User: Which surface of the phage PVL protein does this nanobody cover?

Target, possibly one domain of the protein: MKIVTKKQLNLSQLIEWIWENEIKNISCRRLNRRVFEYVWVNENSDIEFNEDMVFRKDDMFEFEVEEEITENTRFKELVCLDVDDDYCSYKNVSISDFLGDRVRAVYISNDDFTMTLIWHDGKLVG

Starting nanobody: QVQLQESGGGLVQPGGSLRLSCAASGTFIDNRALGWYRQAPGKERELVASIANEHDIYYAESVEGRFTISRDNVKNTLYLQMNSLKPEDTAMYYCRDEVYGSWGQGTQVTVSS

In silico complex, binder last:
Amino acid sequence: MKIVTKKQLNLSQLIEWIWENEIKNISCRRLNRRVFEYVWVNENSDIEFNEDMVFRKDDMFEFEVEEEITENTRFKELVCLDVDDDYCSYKNVSISDFLGDRVRAVYISNDDFTMTLIWHDGKLVG
Amino acid sequence: QVQLQESGGGLVQPGGSLRLSCAASGTFIDNRALGWYRQAPGKERELVASIANEHDIYYAESVEGRFTISRDNVKNTLYLQMNSLKPEDTAMYYCRDEVYGSWGQGTQVTVSS
Repeated sequence: MKIVTKKQLNLSQLIEWIWENEIKNISCRRLNRRVFEYVWVNENSDIEFNEDMVFRKDDMFEFEVEEEITENTRFKELVCLDVDDDYCSYKNVSISDFLGDRVRAVYISNDDFTMTLIWHDGKLVG
Repeated sequence: QVQLQESGGGLVQPGGSLRLSCAASGTFIDNRALGWYRQAPGKERELVASIANEHDIYYAESVEGRFTISRDNVKNTLYLQMNSLKPEDTAMYYCRDEVYGSWGQGTQVTVSS
């Protein structure tokens, strides 16, 4: 199952992440600027940017990526619907930590305060 | 080299609609950050809307709910759908490649009764 996540990294972390993972075709926005400024990651994982761009040590970059998840993927927080129709939040867990008959559905919390169903009836929904 | 060409401007009555187009060449635009800006006479150029992908879209407060930014990756074209137009929307509209800072030539939008 694929989900979209937001990441924020400084420049050195960003470059390392791009090249280690062969990231391609994304725009990364520099945060806390009056105007929008972007770094582009092309088809070859090369990093393109405006020639006038000056990178500062404390610059942070934000971007979205698709991530593949499995029942073993660990999350900072999952919300579970149990058999009594109660919603419970758990931290630092995977879906596999709930193997048993007490959980009916599992959700992730999105940054826009919505929840996305990722698992029910014993399997990933995607 | 990125080249951008705007079109679709014109004269429209208040409450009317226009769709602006920005044809891009020299790059494909899928997941590439692009934006629409406008400049009224005697004012600074201001950001109207920006898109990096379908989940990363920004609108200026003055146009939110009335304007929609989108793109067609097959035609390599960025769009701005402008609804419920007001006289204060009168400006020269520009598209911009947000990576290199390249501008198109602009298209005039005039909202007048």

Advisor: It covers a patch of strands and loops rich in aromatic side chains. Numbering is sequential along each chain, not by an antibody scheme. In the binder's CDR1, Asn31 hydrogen-bonds to target Asn25 and Ser27, Arg32 lies against target Trp40, and Ala33 meets target Ser27 and Tyr38. Binder Leu47, Ser50 and Tyr58 gather around target Phe36. In CDR3, Glu98, Val99 and Tyr100 span target Tyr38, Trp40 and Glu48 through Asn50.

All structures and outcomes here are computed, not measured, with each effect judged by comparing predicted interfaces.

User: What does Ala52→Val/Asn53→Thr/His55→Arg do?

Advisor: Predicted binding is stronger, and this candidate becomes the incumbent, the design that mutations are made on and judged against. The three original CDR2 residues only graze the target. Now Val52 rests on target Tyr38, Thr53 packs against and hydrogen-bonds to target Glu64, and Arg55 lies on target Val4 while forming a salt bridge with Glu64. Binder Asp56 also gains a salt bridge to target Arg29, though binder Ser50 slips off target Phe36. Better packing and charge pairing probably explain the gain, but no single mutation can take the credit.

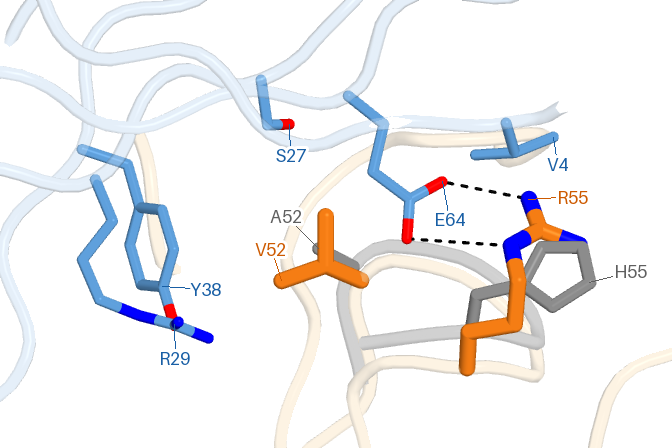
Ala52→Val and His55→Arg, old side chains gray and new ones orange, with target Val4, Ser27, Arg29, Tyr38 and Glu64 in blue. Throughout, dashed lines are the polar contacts of just the one model drawn; only those that persist from model to model count as bonds in the text.

User: How about Arg55→Ile/Tyr100→Arg?

Advisor: It scores below the incumbent. Ile55 touches target Glu64 but cannot pair with its charge, and the contact with target Val4 is gone. Binder Asp56 now sits near that same acid, a likely repulsion. Arg100 makes a salt bridge with target Glu48 but gives up tyrosine's packing against target Phe49. The new charge pair apparently does not repay these losses.

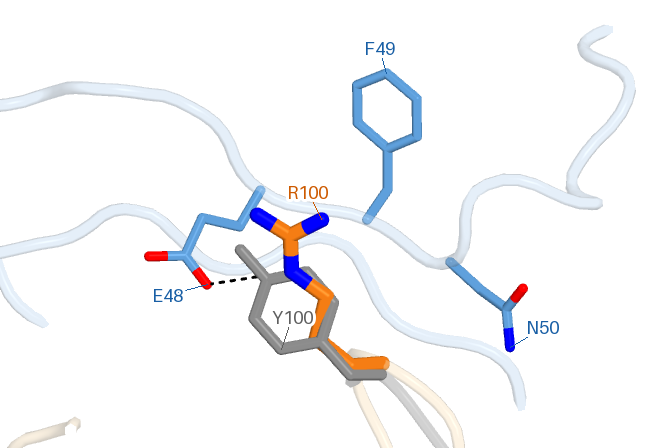
Tyr100→Arg with target Glu48, Phe49 and Asn50.

User: And Arg32→Leu/Thr53→Ser/Tyr58→Phe?

Advisor: Predicted binding is weaker. Leu32 still meets target Trp40, and Phe58 still meets target Phe36. Ser53 keeps the hydrogen bond to target Glu64 but, lacking threonine's methyl group, no longer packs there. Binder Val99 loses target Glu48, while binder Ser50 regains target Phe36. The lost packing may be the cost.

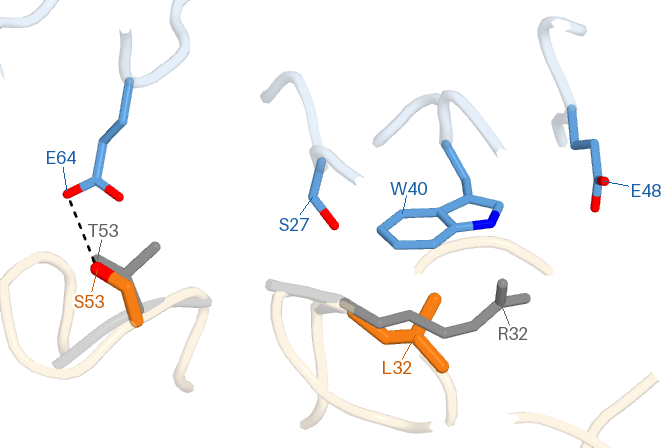
Arg32→Leu and Thr53→Ser with target Ser27, Trp40, Glu48 and Glu64.

User: What happens with Phe28→Met/Asp56→Asn?

Advisor: The candidate scores about level with the incumbent, which stays. Like phenylalanine, Met28 only brushes target Trp40. Neutral Asn56 loses the salt bridge to target Arg29, which suggests that this pair contributes little, unless methionine offsets its loss.

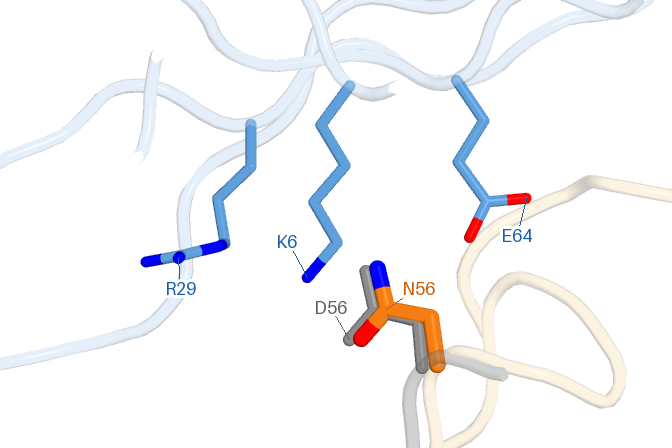
Asp56→Asn with target Lys6, Arg29 and Glu64.

User: How does Asp30→Gly/Ala33→Leu/Gly101→Ser fare?

Advisor: It scores far below the incumbent. No reliable binding pose emerges, so there are no new contacts to read. Binder Asp30 and Gly101 hardly touch the target in the incumbent, whereas Ala33 sits against target Tyr38 with its backbone bonded to target Ser27. Leucine may be too bulky there, and glycine at 30 may loosen CDR1.

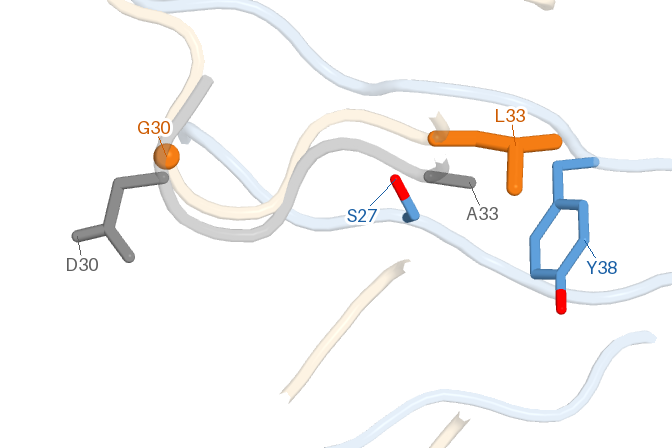
Ala33→Leu and Asp30→Gly with target Ser27 and Tyr38.

User: What about Phe28→Ala/Arg32→Asn/Tyr100→Leu?

Advisor: Predicted binding is much weaker, and the nanobody cannot be placed with confidence. In the incumbent, Arg32 lies against target Trp40, which Phe28 merely skims, and Tyr100 covers target Glu48 and Phe49. Shortening one contact residue and removing the other's ring plausibly undermines CDR1 and CDR3 together.

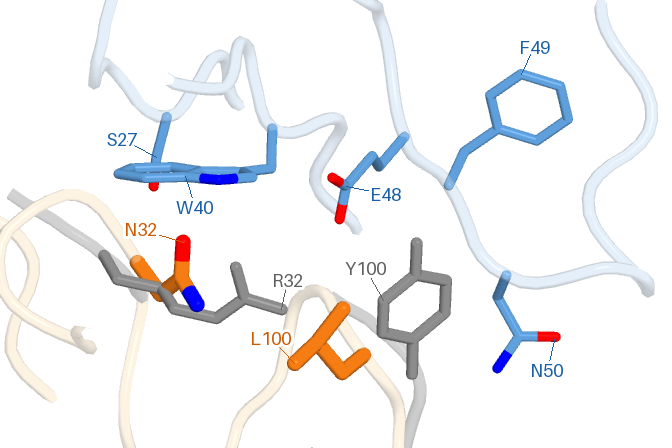
Tyr100→Leu and Arg32→Asn, laid onto the incumbent's pose, with target Ser27, Trp40, Glu48, Phe49 and Asn50.

User: And Asn31→Asp/Thr53→Ser/Tyr58→Arg?

Advisor: This candidate falls far below the incumbent. Asp31 loses the hydrogen bond to the backbone of target Asn25, perhaps because it lacks asparagine's donor group, along with a backbone bond to target Ser27. Arg58 still reaches target Phe36 but brings positive charge near target Arg29, whose salt bridge with binder Asp56 disappears. Packing also goes between binder Ser53 and target Glu64, and between binder Val99 and target Glu48. Any of these could contribute.

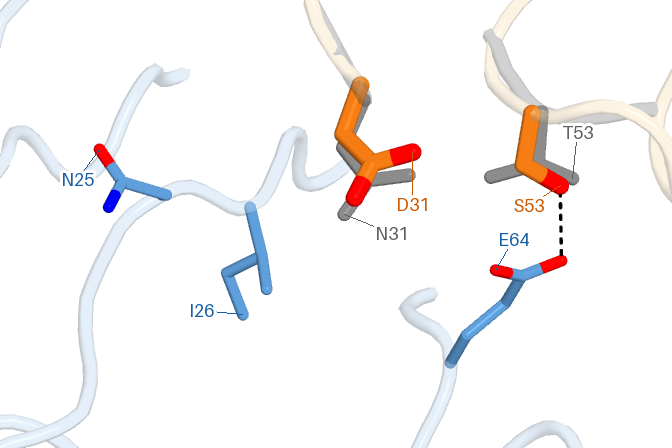
Asn31→Asp and Thr53→Ser with target Asn25, Ile26 and Glu64.

User: What comes of Thr27→Phe/Thr53→Gly?

Advisor: Binding is predicted to be far weaker. Binder Thr27 is barely within reach of target Trp40, and phenylalanine finds no lasting contact. Gly53 has no side chain to hold target Glu64, and binder Arg55 loses its salt bridge there too. Binder Asp56 ends up near the like charge of target Glu62, and binder Val99 leaves target Glu48. Threonine may therefore help position its CDR2 neighbours.

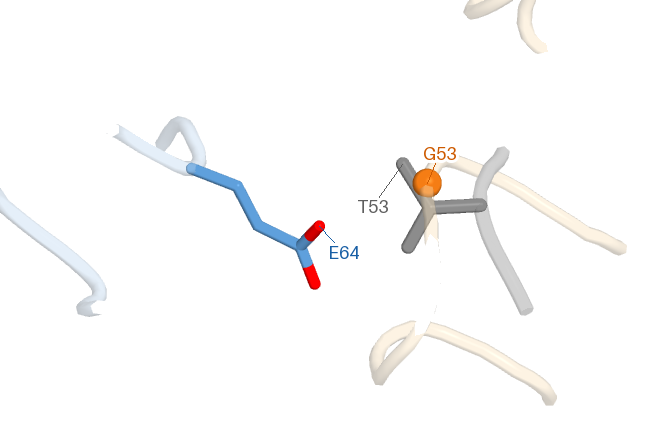
Thr53→Gly with target Glu64.

User: How does Asn31→His/Asp56→Phe compare?

Advisor: It scores below the incumbent. His31 keeps the backbone bonds to target Ser27 but loses the bond to target Asn25. Phe56 trades its salt bridge for packing across target Lys6, Arg29, Glu62 and Glu64. Those residues are all charged, so a nonpolar ring may suit them poorly despite touching more of them.

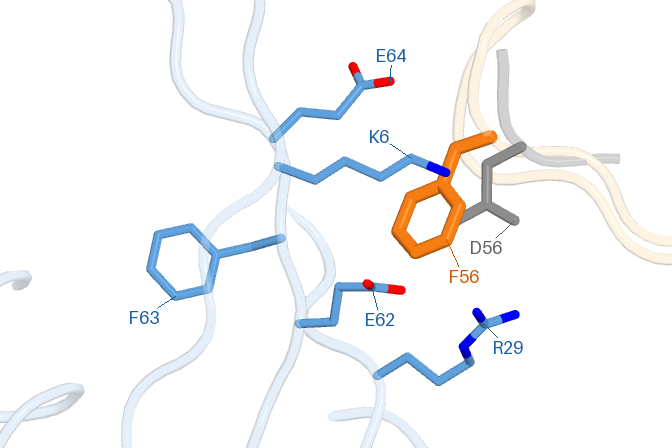
Asp56→Phe with target Lys6, Arg29, Glu62, Phe63 and Glu64.

User: What about Phe28→Thr/Gly101→Leu?

Advisor: This candidate scores above the incumbent and replaces it. The smaller Thr28 settles against target Trp40, which phenylalanine only skims. In CDR3, Leu101 supplies a side chain to rest on target Asn50, where glycine offers almost nothing. Both appear to turn marginal contacts into real packing, though their shares cannot be separated.

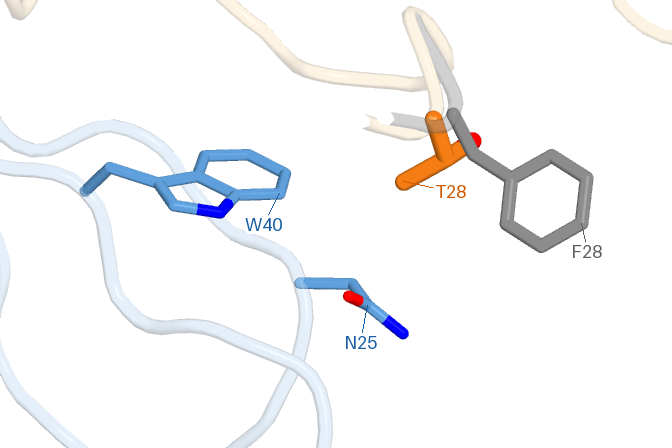
Phe28→Thr with target Asn25 and Trp40.

User: And Tyr58→Ile/Tyr100→Phe?

Advisor: Predicted binding is essentially unchanged, so the incumbent stays. Ile58 still lies against target Phe36, although binder Leu47 loses its contact there. Phe100 gives up the hydrogen bond to target Glu48 but retains the packing on target Glu48 and Phe49 and the backbone bond to target Asn50. The ring at 100 seems to matter more than its hydroxyl, and 58 apparently need not be aromatic.

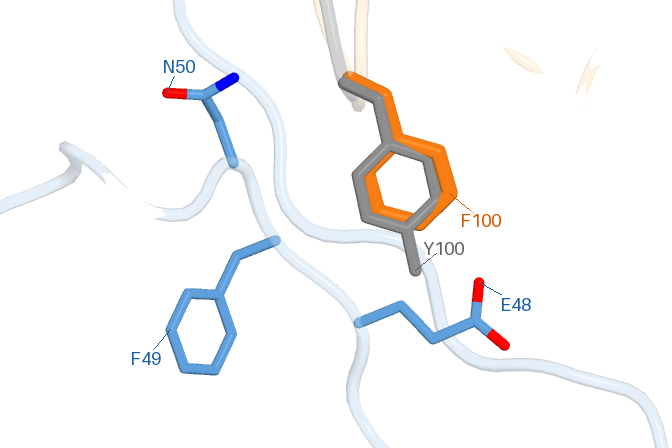
Tyr100→Phe with target Glu48, Phe49 and Asn50.

User: What does Thr53→His/Val99→Asn do?

Advisor: It scores far below the incumbent and yields no trustworthy pose. Binder Val99 normally packs against target Trp40 and Glu48 while pairing backbones with target Asn50, and polar asparagine may fit that spot badly. Histidine at 53 could also be too large to reproduce threonine's fit against target Glu64.

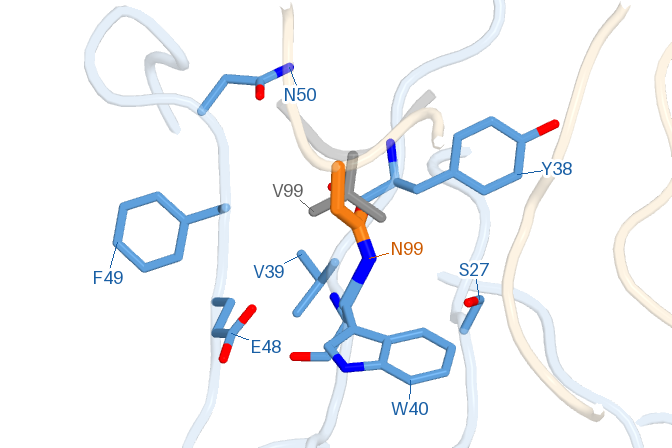
Val99→Asn with target residues including Tyr38, Trp40, Glu48 and Asn50.

User: How about Asp56→Gln/Glu98→Ala?

Advisor: Modelled binding is much weaker. Gln56 exchanges the salt bridge to target Arg29 for contact with target Glu64. Ala98 still touches target Tyr38, but binder Val99 shifts from target Trp40 toward Tyr38, Val39 and Phe49. Binder Thr28 also loses target Trp40, and binder Asn31 loses a backbone bond to target Ser27. Since the Asn56 candidate tolerates losing the same salt bridge, Glu98 may be helping to hold the loops in place, though this is not isolated.

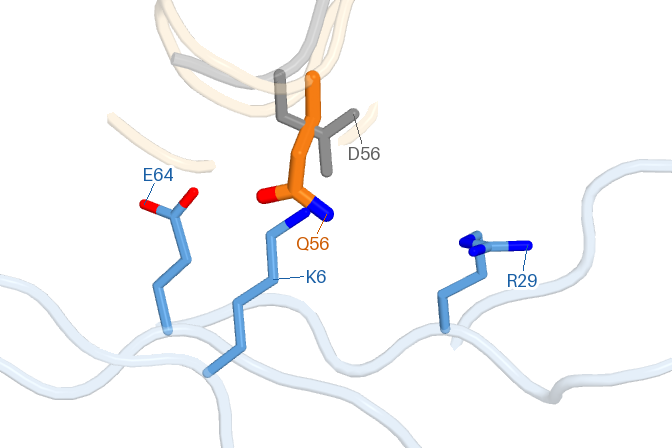
Asp56→Gln with target Lys6, Arg29 and Glu64.

User: What happens with Arg32→Glu/Ser50→Tyr/Tyr58→His?

Advisor: The candidate lands far below the incumbent, with a pose too uncertain to explain why. Glu32 reverses the charge of a residue lying on target Trp40. Near target Phe36, tyrosine replaces a small serine that scarcely touches it, and the more polar His58 replaces a packing partner. Crowding and charge mismatch are both possible.

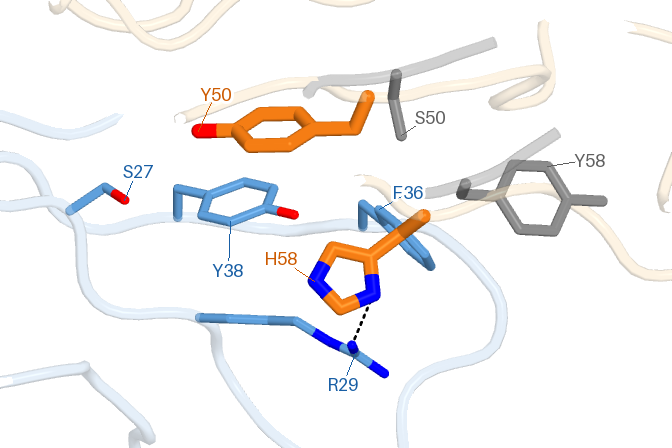
Tyr58→His and Ser50→Tyr with target Ser27, Arg29, Phe36 and Tyr38.

User: And Asn31→Lys/Arg32→Ser/Thr53→Ser?

Advisor: Expected binding is far weaker, and no dependable complex is predicted. The mutations remove the amide that bonds to target Asn25, the long side chain on target Trp40 and the methyl group beside target Glu64. Their combined loss is a plausible cause.

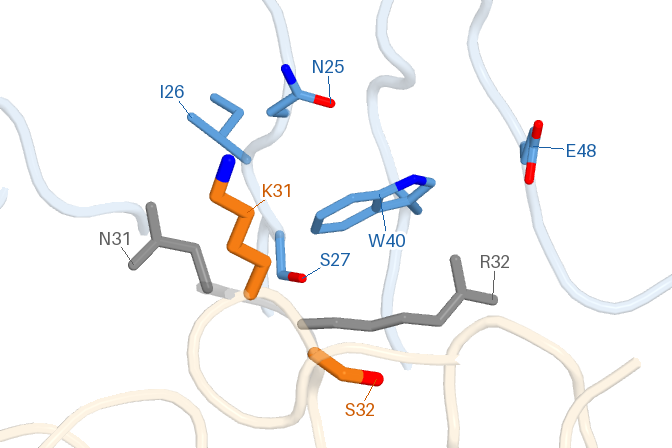
Asn31→Lys and Arg32→Ser with target Asn25, Ile26, Ser27, Trp40 and Glu48.

User: How does Thr53→His/Val99→Leu fare?

Advisor: It scores far below the incumbent, again without a reliable pose. Leucine preserves the hydrophobic character that valine brings to target Trp40, so polarity at 99 cannot explain both His53 candidates. Either the shared histidine disrupts the fit at target Glu64, or position 99 needs valine's compact shape, or both.

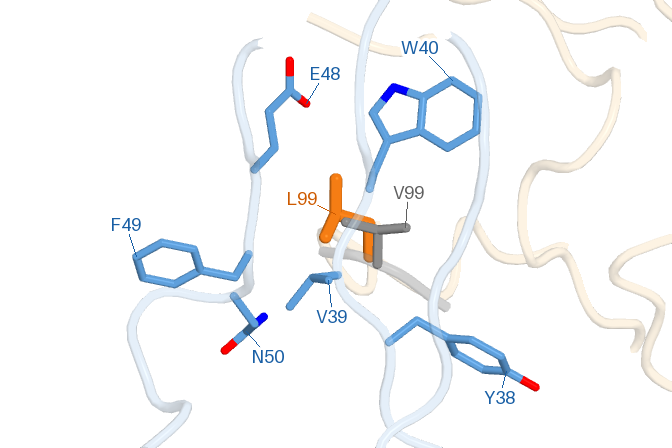
Val99→Leu with target Tyr38, Val39, Trp40, Glu48, Phe49 and Asn50.

User: Which design is best overall?

Advisor: The one carrying Phe28→Thr/Ala52→Val/Asn53→Thr/His55→Arg/Gly101→Leu. It scores far above the starting nanobody, and its interface is predicted with moderate confidence.

Its sequence: QVQLQESGGGLVQPGGSLRLSCAASGTTIDNRALGWYRQAPGKERELVASIVTERDIYYAESVEGRFTISRDNVKNTLYLQMNSLKPEDTAMYYCRDEVYLSWGQGTQVTVSS

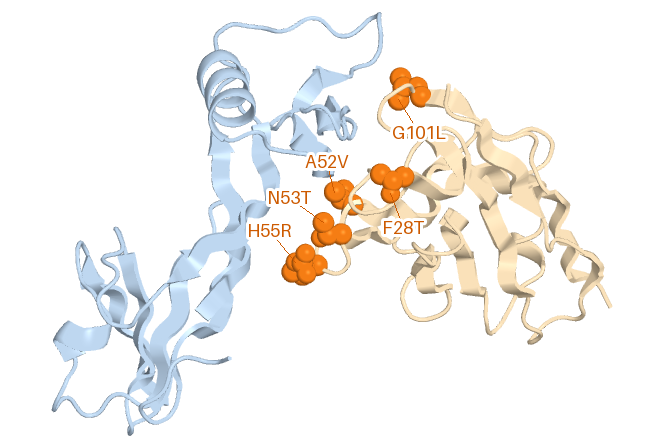
The whole final complex, target pale blue and binder pale orange, with side chains that differ from the start as orange spheres.

User: What does this target want from a binder?

Advisor: The predictions favor close packing on its aromatic residues, flanked by matched polar contacts. Every candidate combines mutations, so preferences at single positions are inferences.

In CDR1, they favor Asn31 bonding to target Asn25 and Ser27, Thr28 and the long Arg32 on target Trp40, and a small Ala33. In CDR2, they favor Val52 on target Tyr38, with Thr53 and positive Arg55 engaging target Glu64. Binder position 58 suits a side chain that packs against target Phe36, such as tyrosine or isoleucine, while 56 accepts aspartate or asparagine. In CDR3, they favor Glu98 on target Tyr38, compact Val99 on target Trp40, an aromatic ring at 100 against target Glu48 and Phe49, and Leu101 on target Asn50.

They argue against added bulk at binder positions 33 and 50, shrinking or enlarging Thr53, replacing Asn31 or Arg32, and placing positive charge near target Arg29. A new salt bridge or a broader contact is not favored when it comes at the expense of the packing and hydrogen bonds already there.